Tuning an antibody Fv against an S4 domain protein

The target is an RNA-binding S4 domain-containing protein from Alphaproteobacteria: MKPGKTRADVALVDRGLVESRAKAQALLMAGQVFSKEARITKAGQMIGDDQPLRCAASPIHGFPGVG

The starting binder is an antibody Fv: VH: EVQLVESGGGLVQPGGSLRLSCAASGFDISDYDIHWVRQAPGKGLEWVASIDGQTGDTSYADSVKGRFTISADTSKNTAYLQMNSLRAEDTAVYYCAREDYKYIGLFYYFIEYWGQGTLVTVSS VL: DIQMTQSPSSLSASVGDRVTITCRASQSISDFLAWYQQKPGKAPKLLIYSASNLLSGVPSRFSGSRSGTDFTLTISSLQPEDFATYYCQQDYSLPFTFGQGTKVEIK

Co-folded model of the target and the binder:
């Protein structure tokens, strides 16, 4: 079986990292998705079957002026 | 207005090489995915290769892996398809196309803009 | 690779007829299916993306639907300019793959 490539938002759902495409796209736009050290921000970016994906921790520290 | 113009097609012997160009206007190729799709005479459509304009990541159909190379030159706003070790079955009209997107609660992706095509004939 | 099986391969119809073309995917592709129209000597023209979304400027007589892995393009009342070859294409995963096409001809 040759590895294919799947859109990032779909890959997150298919791998069980996120419950829905809507949530996957929100995390991608928020900059919370990585492949190793590379940030993945485009929902339609093609992700190889063997390419690792992870979701980072909460972005609370990204909101200046709000506790 | 968005336009894509292919060039570089022609007659070539088996084992030969050609480089196709896809000159883009009305948009910056570094912002979009560009695809090459071919159509053999009287036959259907076959996806050949793509390049992610933002990341430079490339992908190829199995039928062309190791023989074809897609690339982009952002200073010329042009994508290329370098075709080596050409075979008779590579004979086709080659189209370049831009993958577009639309946000309607979610991002949707689709290929809307196509060039006119350039004919490659591989024959002894 | 995801196989797209399109049927029929050709059909003959009259102006005003309702025309239905189907595509079946070899695995789940969600709604990631596009429909194209192509006339001789021209590039394909996108009609429908995401199974059912009509592209702006495409006449409303064109519609798309999905039931599982079965997808349908319908032309509610065929017009003279609709005689062409139609292709489905999955854009769920690379490699993108197309159906073999359906030629719609004048009866």
């Amino acid at each position: 079986m040759k590895p294919g490539k799947t859109r990032a938002d779909v890959a997150l759902v298919d791998r069980g990292l996120v419950e829905s495409r809507a949530k996957a796209q929100a995390l991608l736009m928020a900059g919370q998705v990585f492949s190793k050290e590379a940030r993945i921000t485009k929902a339609g970016q093609m992700i190889g079957d063997d390419q690792p994906l992870r979701c980072a921790a909460s972005p609370i520290h990204g909101f200046p002026g709000v506790g | 207005e968005v336009q894509l113009v292919e060039s570089g097609g022609g007659l070539v012997q088996p084992g030969g090489s050609l480089r196709l160009s896809c000159a883009a206007s009305g948009f910056d190729i570094s912002d979009y995915d560009i695809h090459w799709v071919r159509q053999a005479p009287g036959k259907g459509l076959e996806w050949v290769a793509s390049i992610d304009g933002q990341t430079g990541d490339t992908s190829y159909a199995d039928s062309v892996k190791g023989r074809f190379t897609i690339s982009a030159d952002t200073s010329k706003n042009t994508a290329y398809l370098q075709m080596n070790s050409l075979r008779a079955e590579d004979t086709a009209v080659y189209y370049c196309a831009r993958e577009d997107y639309k946000y309607i609660g979610l991002f949707y992706y689709f290929i809307e803009y196509w060039g006119q095509g350039t004919l490659v004939t591989v024959s002894s | 690779d995801i196989q797209m099986t399109q049927s029929p391969s050709s059909l003959s119809a009259s102006v005003g007829d309702r025309v239905t073309i189907t595509c079946r995917a070899s695995q789940s592709i969600s709604d990631f299916l596009a429909w194209y129209q192509q006339k001789p000597g021209k590039a394909p023209k996108l009609l429908i993306y995401s199974a059912s979304n009509l592209l702006s400027g495409v006449p409303s007589r064109f519609s798309g639907s999905r039931s599982g892995t079965d997808f349908t393009l319908t032309i509610s009342s065929l017009q003279p300019e609709d005689f062409a070859t139609y292709y489905c294409q999955q854009d769920y995963s690379l490699p993108f793959t197309f159906g073999q096409g359906t030629k719609v001809e004048i009866k």

Binder residues carry H: or L: for the heavy or light chain, and target residues have no prefix. Numbering is sequential along each chain, not an antibody scheme. Every structure and effect on binding here is a prediction model's presumably reasonable guess, and none is measured.

The site combines a strand bearing K5 and R7, helices bearing V10, D14, R21, A22, Q25 and M29, and a loop running from K42 toward M46. Its basic residues meet binder acids: K42 pairs with H:D33 and H:D52, K5 with H:D57, and R7 with H:E99 and L:D91. Nonpolar V10 lies against L:F32 and L:Y92, and M46 against L:L94 and L:F96. Each mutant is made from the parent sequence, the best design so far, and its substitutions are kept only if it improves on that parent.

The first mutant combines H:Q54E, H:G105E, H:Y108F and L:F32L, and predicted affinity falls sharply. In the parent, L:F32 in CDR-L1 rests on V10 and R21, H:Q54 grazes K42, and the other two make no lasting contact. The mutant cannot be placed reliably on the target, so contacts do not reveal which substitution is responsible.

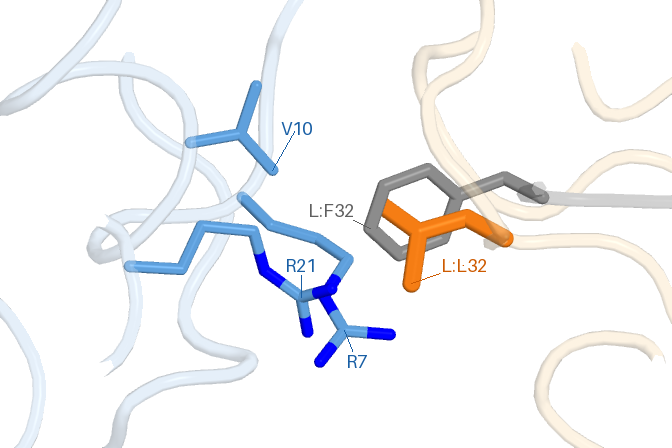
L:F32L near R7, V10 and R21, with the old side chain gray, the new one orange and target residues blue. Each close-up shows one of several predicted models, with close polar atoms joined by dashes; a bond that most other predictions lack is treated as absent in the text.

With L:S30Y and L:N53Y, predicted binding is stronger. The serine in CDR-L1 has no steady partner, whereas L:Y30 lies against V10 and D14 and hydrogen bonds to D14. Nearby, L:Y92 gains contact with T6. Since L:Y53 stays off the target, the likelier contributor is L:Y30, whose ring and hydroxyl suit a helix offering both a nonpolar side chain and a carboxylate. This mutant becomes the parent sequence.

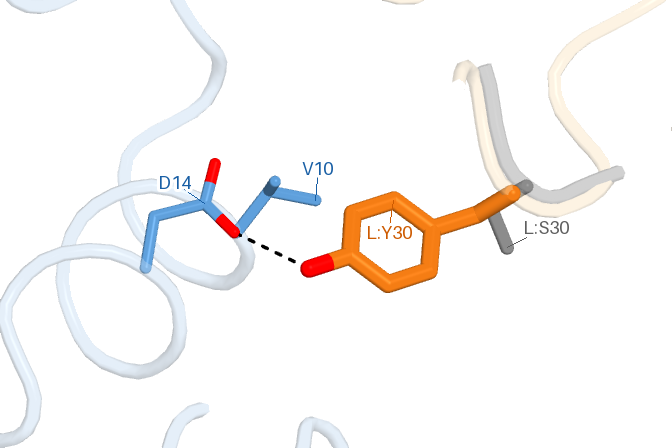
L:S30Y beside V10 and D14.

The pair H:D52T and L:F32W is computed to be strongly unfavorable. Tryptophan touches R7, V10 and R21 just as phenylalanine does, but the neutral threonine in CDR-H2 gives up the salt bridge to K42. The H:D57 bridge to K5 also disappears, and H:Y109 shifts its packing from R7 to K42. Lost charge pairing is a plausible cause, though the bulkier tryptophan may contribute.

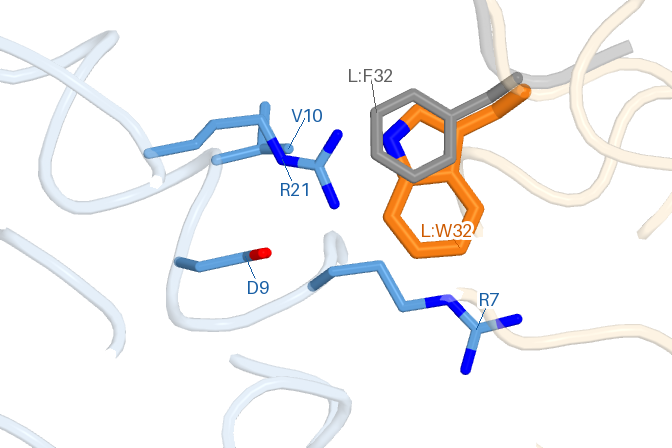
L:F32W among R7, D9, V10 and R21.

Next come H:L106I and H:F107I in CDR-H3, and predicted affinity rises. H:I106 keeps A22 and trades Q25 for R21. H:I107 no longer reaches M29 but retains the backbone hydrogen bonds to R21 and Q25, while L:Y30 loses its packing against D14. These contacts do not explain the gain; perhaps the beta-branched residues restrain the loop in a useful shape. Both substitutions are carried forward.

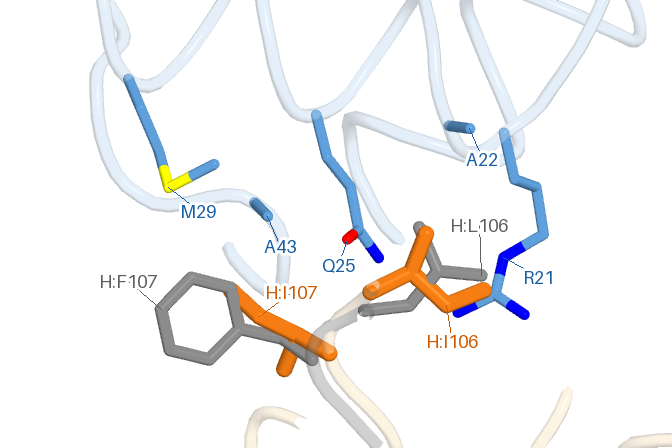
H:L106I and H:F107I with R21, A22, Q25 and M29.

When H:E99D and H:Y109L are made together, the modelled interaction gets much weaker. Both parent residues engage R7 from CDR-H3, the glutamate through a salt bridge and the tyrosine through packing. H:Y109 also hydrogen bonds to D9 and the G44 backbone. No dependable complex emerges for the mutant, but aspartate has less reach and leucine has neither ring nor hydroxyl, so either could loosen the hold on R7.

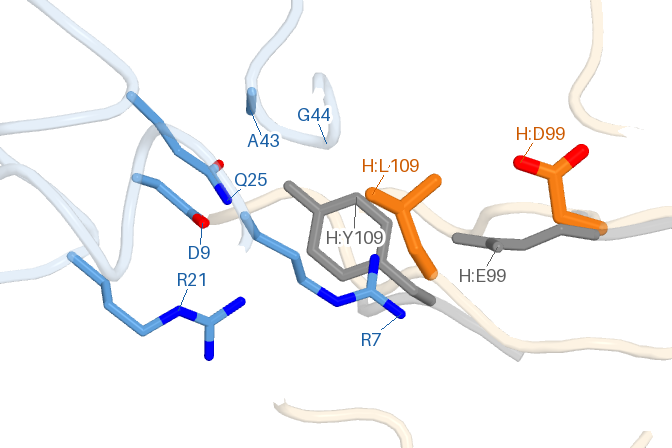
H:E99D and H:Y109L around R7, D9 and G44.

For L:L94R with L:F96R, predicted affinity is far lower. The original CDR-L3 side chains cover M46, and L:L94 also meets K5 through packing and a backbone hydrogen bond. The mutant's binding geometry is uncertain. Presumably arginines make poor partners for methionine and bring unwelcome positive charge near K5 and R7.

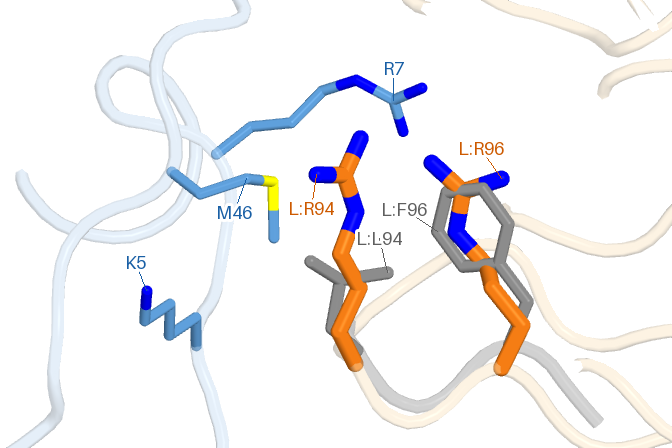
L:L94R and L:F96R near K5, R7 and M46.

A mutant carrying H:I34M, H:Y108V, L:F32L and L:Y92Q is computed to be favorable. L:Q92 gives up the tyrosine's hydrogen bond to D14 and its contact with T6, keeps V10, and forms a main-chain hydrogen bond with the R7 backbone. L:L32 still covers V10 and R21, so this leucine, also present in the first mutant, is acceptable in this setting. Neither heavy-chain position has a steady target contact.

Around them, L:Y30 gains V13, H:Y109 gains A43 and H:I106 regains Q25. Meanwhile L:D91 loses its salt bridge to R7, and H:I107 loses its bond to R21 and its packing against Q25. The benefit may come from this overall resettling, and no single substitution can be credited. All four enter the parent sequence.

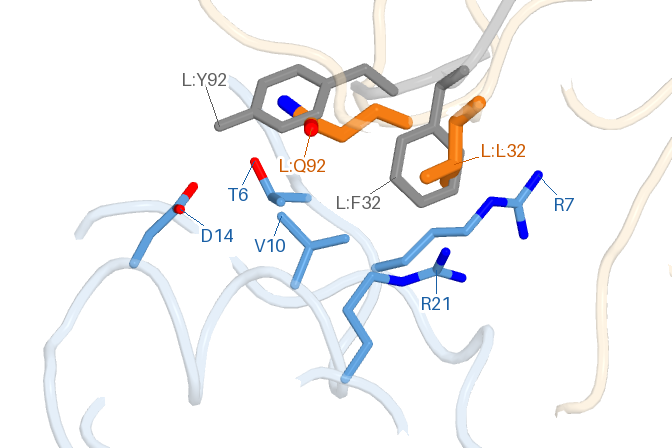
L:Y92Q and L:F32L with T6, R7, V10, D14 and R21.

Combining H:D100E, L:Y30R, L:L33F and L:Q92Y leaves predicted affinity about the same. L:R30 replaces the tyrosine's broad contact across V10, V13, D14 and R21 with a salt bridge to D14. The restored L:Y92 reaches T6 and D14 again but lacks the backbone bond to R7, and the other two positions stay off the target. Gains and losses may cancel, and the parent is retained.

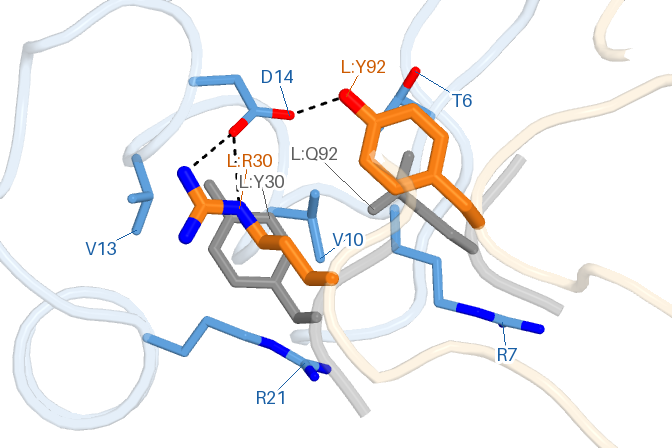
L:Q92Y and L:Y30R near R7, V10, V13, D14 and R21.

With H:S59Y and L:S93I, predicted binding is much weaker. In the parent, H:S59 hydrogen bonds to K5 and L:S93 to T6. Their replacements offer only packing, tyrosine against K5 and M46 and isoleucine against T6, and the H:T58 backbone bond to K5 is lost too. This target strand seems to prefer small polar partners to added bulk.

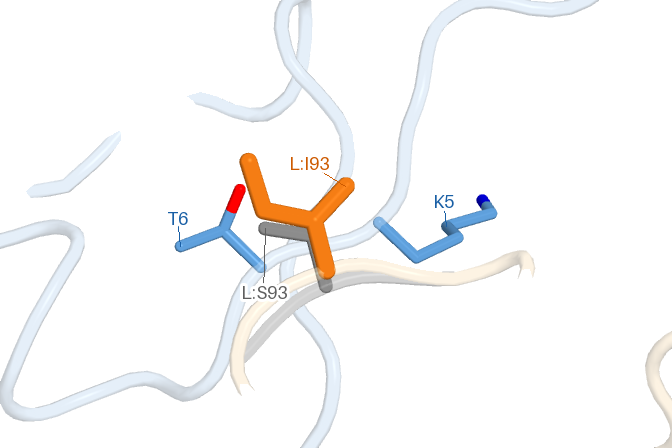
L:S93I beside K5 and T6.

The substitutions H:G53L and H:G56D are computed to be roughly neutral. Neither CDR-H2 position holds a target contact before or after, which probably explains why adding side chains makes so little difference.

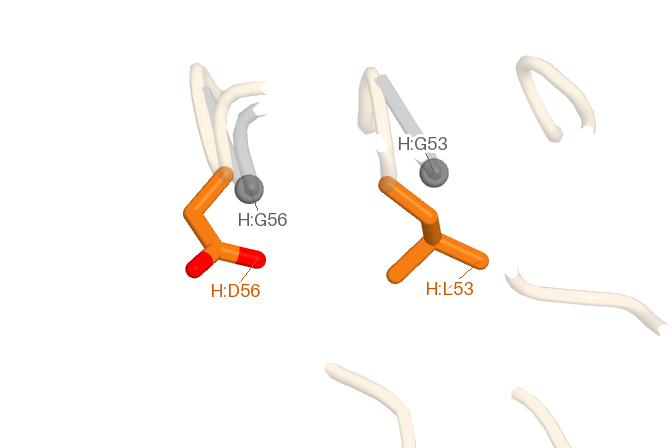
H:G53L and H:G56D, with no target residue near enough to draw.

The next mutant carries H:T58N, H:Y109H, L:Y30S and L:D91S, and predicted affinity falls steeply. H:N58 and L:S91 preserve their backbone bonds to K5 and R7, respectively. H:H109 still lies against R7 and G44 but loses A43 and the hydrogen bond to G44. L:S30 merely brushes R21, and L:L32 comes away from V10. The loss of the tyrosines is the likeliest explanation, although their effects are not separated.

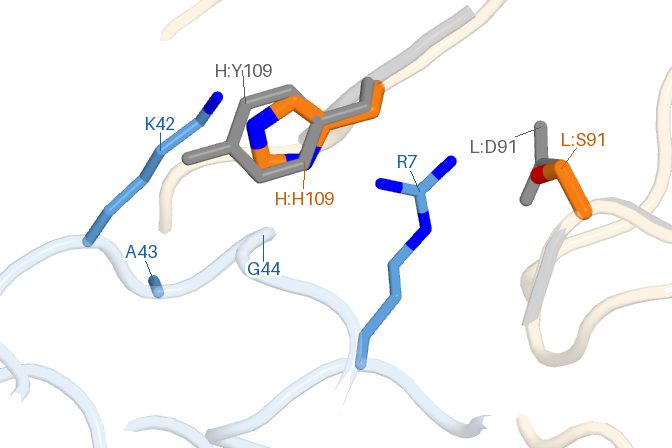
H:Y109H and L:D91S with R7, K42, A43 and G44.

After H:T55V and L:L33F, the modelled interaction is essentially unchanged. H:V55 only skims Q45, and L:F33 has no target partner. Small shifts elsewhere may balance out: L:L32 picks up R7 and L:Q92 picks up T6, while L:Y30 lets go of V13.

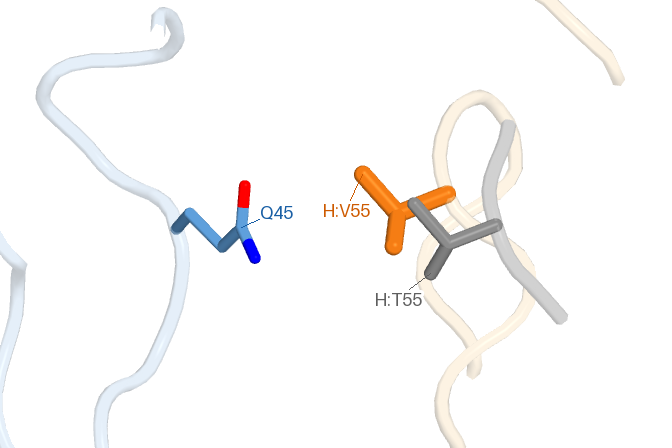
H:T55V next to Q45.

For H:S30G, H:M34I, H:Q54E and L:Q92Y together, predicted affinity is lower. The first two sit off the interface, and H:E54 stays marginal to K42. L:Y92 again exchanges the R7 backbone bond for contacts with T6 and D14, while L:S93 loses its bond to T6 and both L:Y30 and L:L32 lose R21. Tyrosine may crowd these loops, but it also appears in a neutral mutant alongside L:R30, so any cost seems to depend on context.

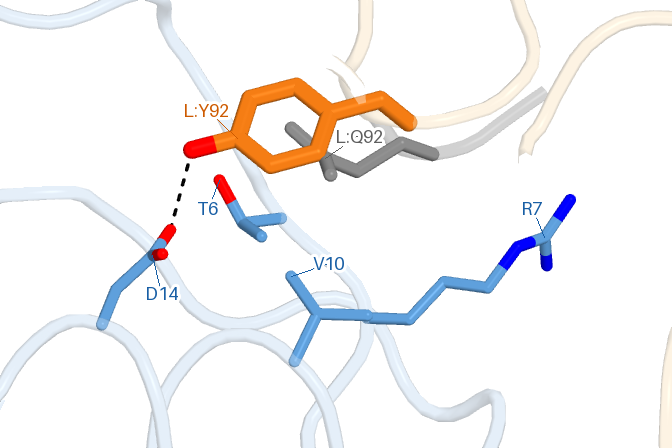
L:Q92Y among T6, R7, V10 and D14.

Pairing H:Q54E with H:T55V leaves predicted binding about as strong as before. The glutamate forms no salt bridge despite its closeness to K42, and the valine hardly reaches Q45. An opposite charge in the neighborhood apparently adds little without the geometry to pair.

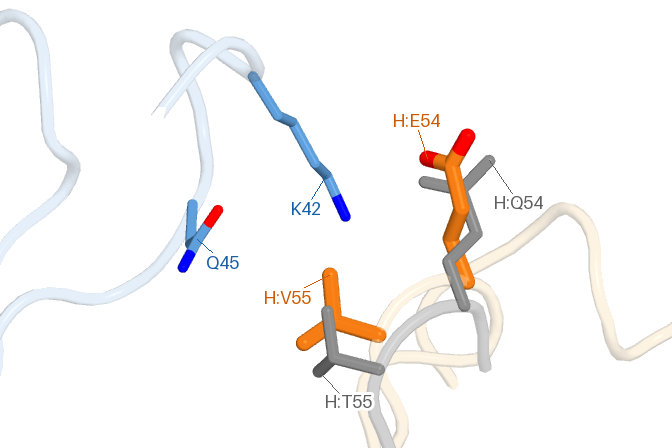
H:Q54E and H:T55V near K42 and Q45.

With H:D52N and L:L94M, the modelled interaction gets weaker. Methionine preserves the leucine's backbone bond to K5 and its packing against M46. Asparagine, similar to aspartate in shape but uncharged, loses the salt bridge to K42, and new packing from H:Y109 onto K42 does not appear to compensate. Together with H:D52T, this suggests that the charge matters, though neither substitution is tested alone.

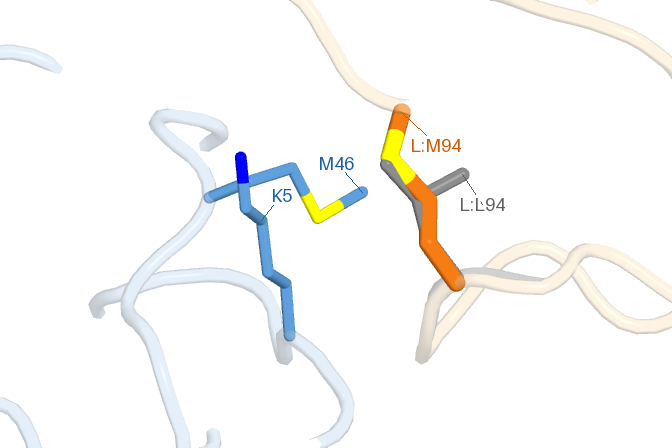
L:L94M beside K5 and M46.

Introducing H:I29V and H:G56D has no appreciable effect on predicted affinity. These CDR-H1 and CDR-H2 positions remain out of steady contact. L:Y30 again loses V13, which suggests that this particular contact is dispensable.

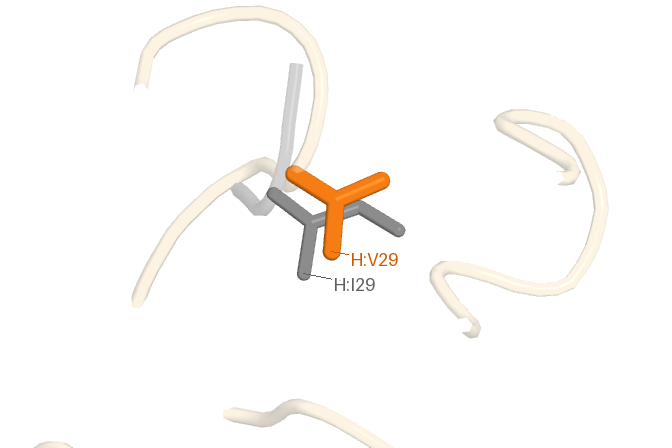
H:I29V, with no target residue close enough to show.

The best design overall is the seventh mutant, whose predicted binding is far stronger than that of the starting Fv and whose interface is modelled with confidence. It carries H:I34M, H:L106I, H:F107I, H:Y108V, L:S30Y, L:F32L, L:N53Y and L:Y92Q.

Its sequence is: VH: EVQLVESGGGLVQPGGSLRLSCAASGFDISDYDMHWVRQAPGKGLEWVASIDGQTGDTSYADSVKGRFTISADTSKNTAYLQMNSLRAEDTAVYYCAREDYKYIGIIVYFIEYWGQGTLVTVSS VL: DIQMTQSPSSLSASVGDRVTITCRASQSIYDLLAWYQQKPGKAPKLLIYSASYLLSGVPSRFSGSRSGTDFTLTISSLQPEDFATYYCQQDQSLPFTFGQGTKVEIK

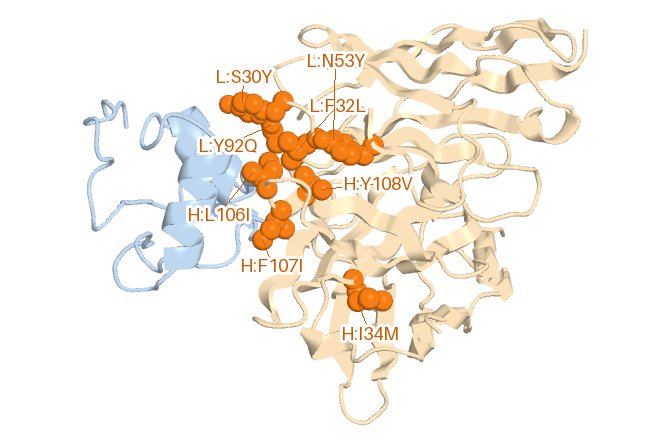
The whole final complex, with the target pale blue, the binder pale orange and side chains that differ from the start as orange spheres.

Because every mutant combines substitutions, preferences at single positions remain inferences. The predictions favor well-placed acids against the target's basic residues, with H:D33 and H:D52 at K42 and H:E99 at R7. They favor tyrosines that both pack and hydrogen bond, H:Y109 between R7 and G44 and L:Y30 along the helix at V10 and D14. Nonpolar side chains suit the neighboring surfaces: L:L94 and L:F96 at M46, L:L32 at V10, and H:I106 and H:I107 near A22 and Q25. Along the strand from K5 to R7, the favored partners are the small polar H:S59 and L:S93, supported by backbone bonds from H:T58, L:D91, L:Q92 and L:L94.

The predictions argue against neutralizing H:D52, placing arginines beside M46, swapping those serines for bulky residues, or replacing the contacting tyrosines with smaller ones at H:Y109 and L:Y30. The changes tried at the fringe of CDR-H2, from H:G53 to H:G56, offer no expected gain in affinity.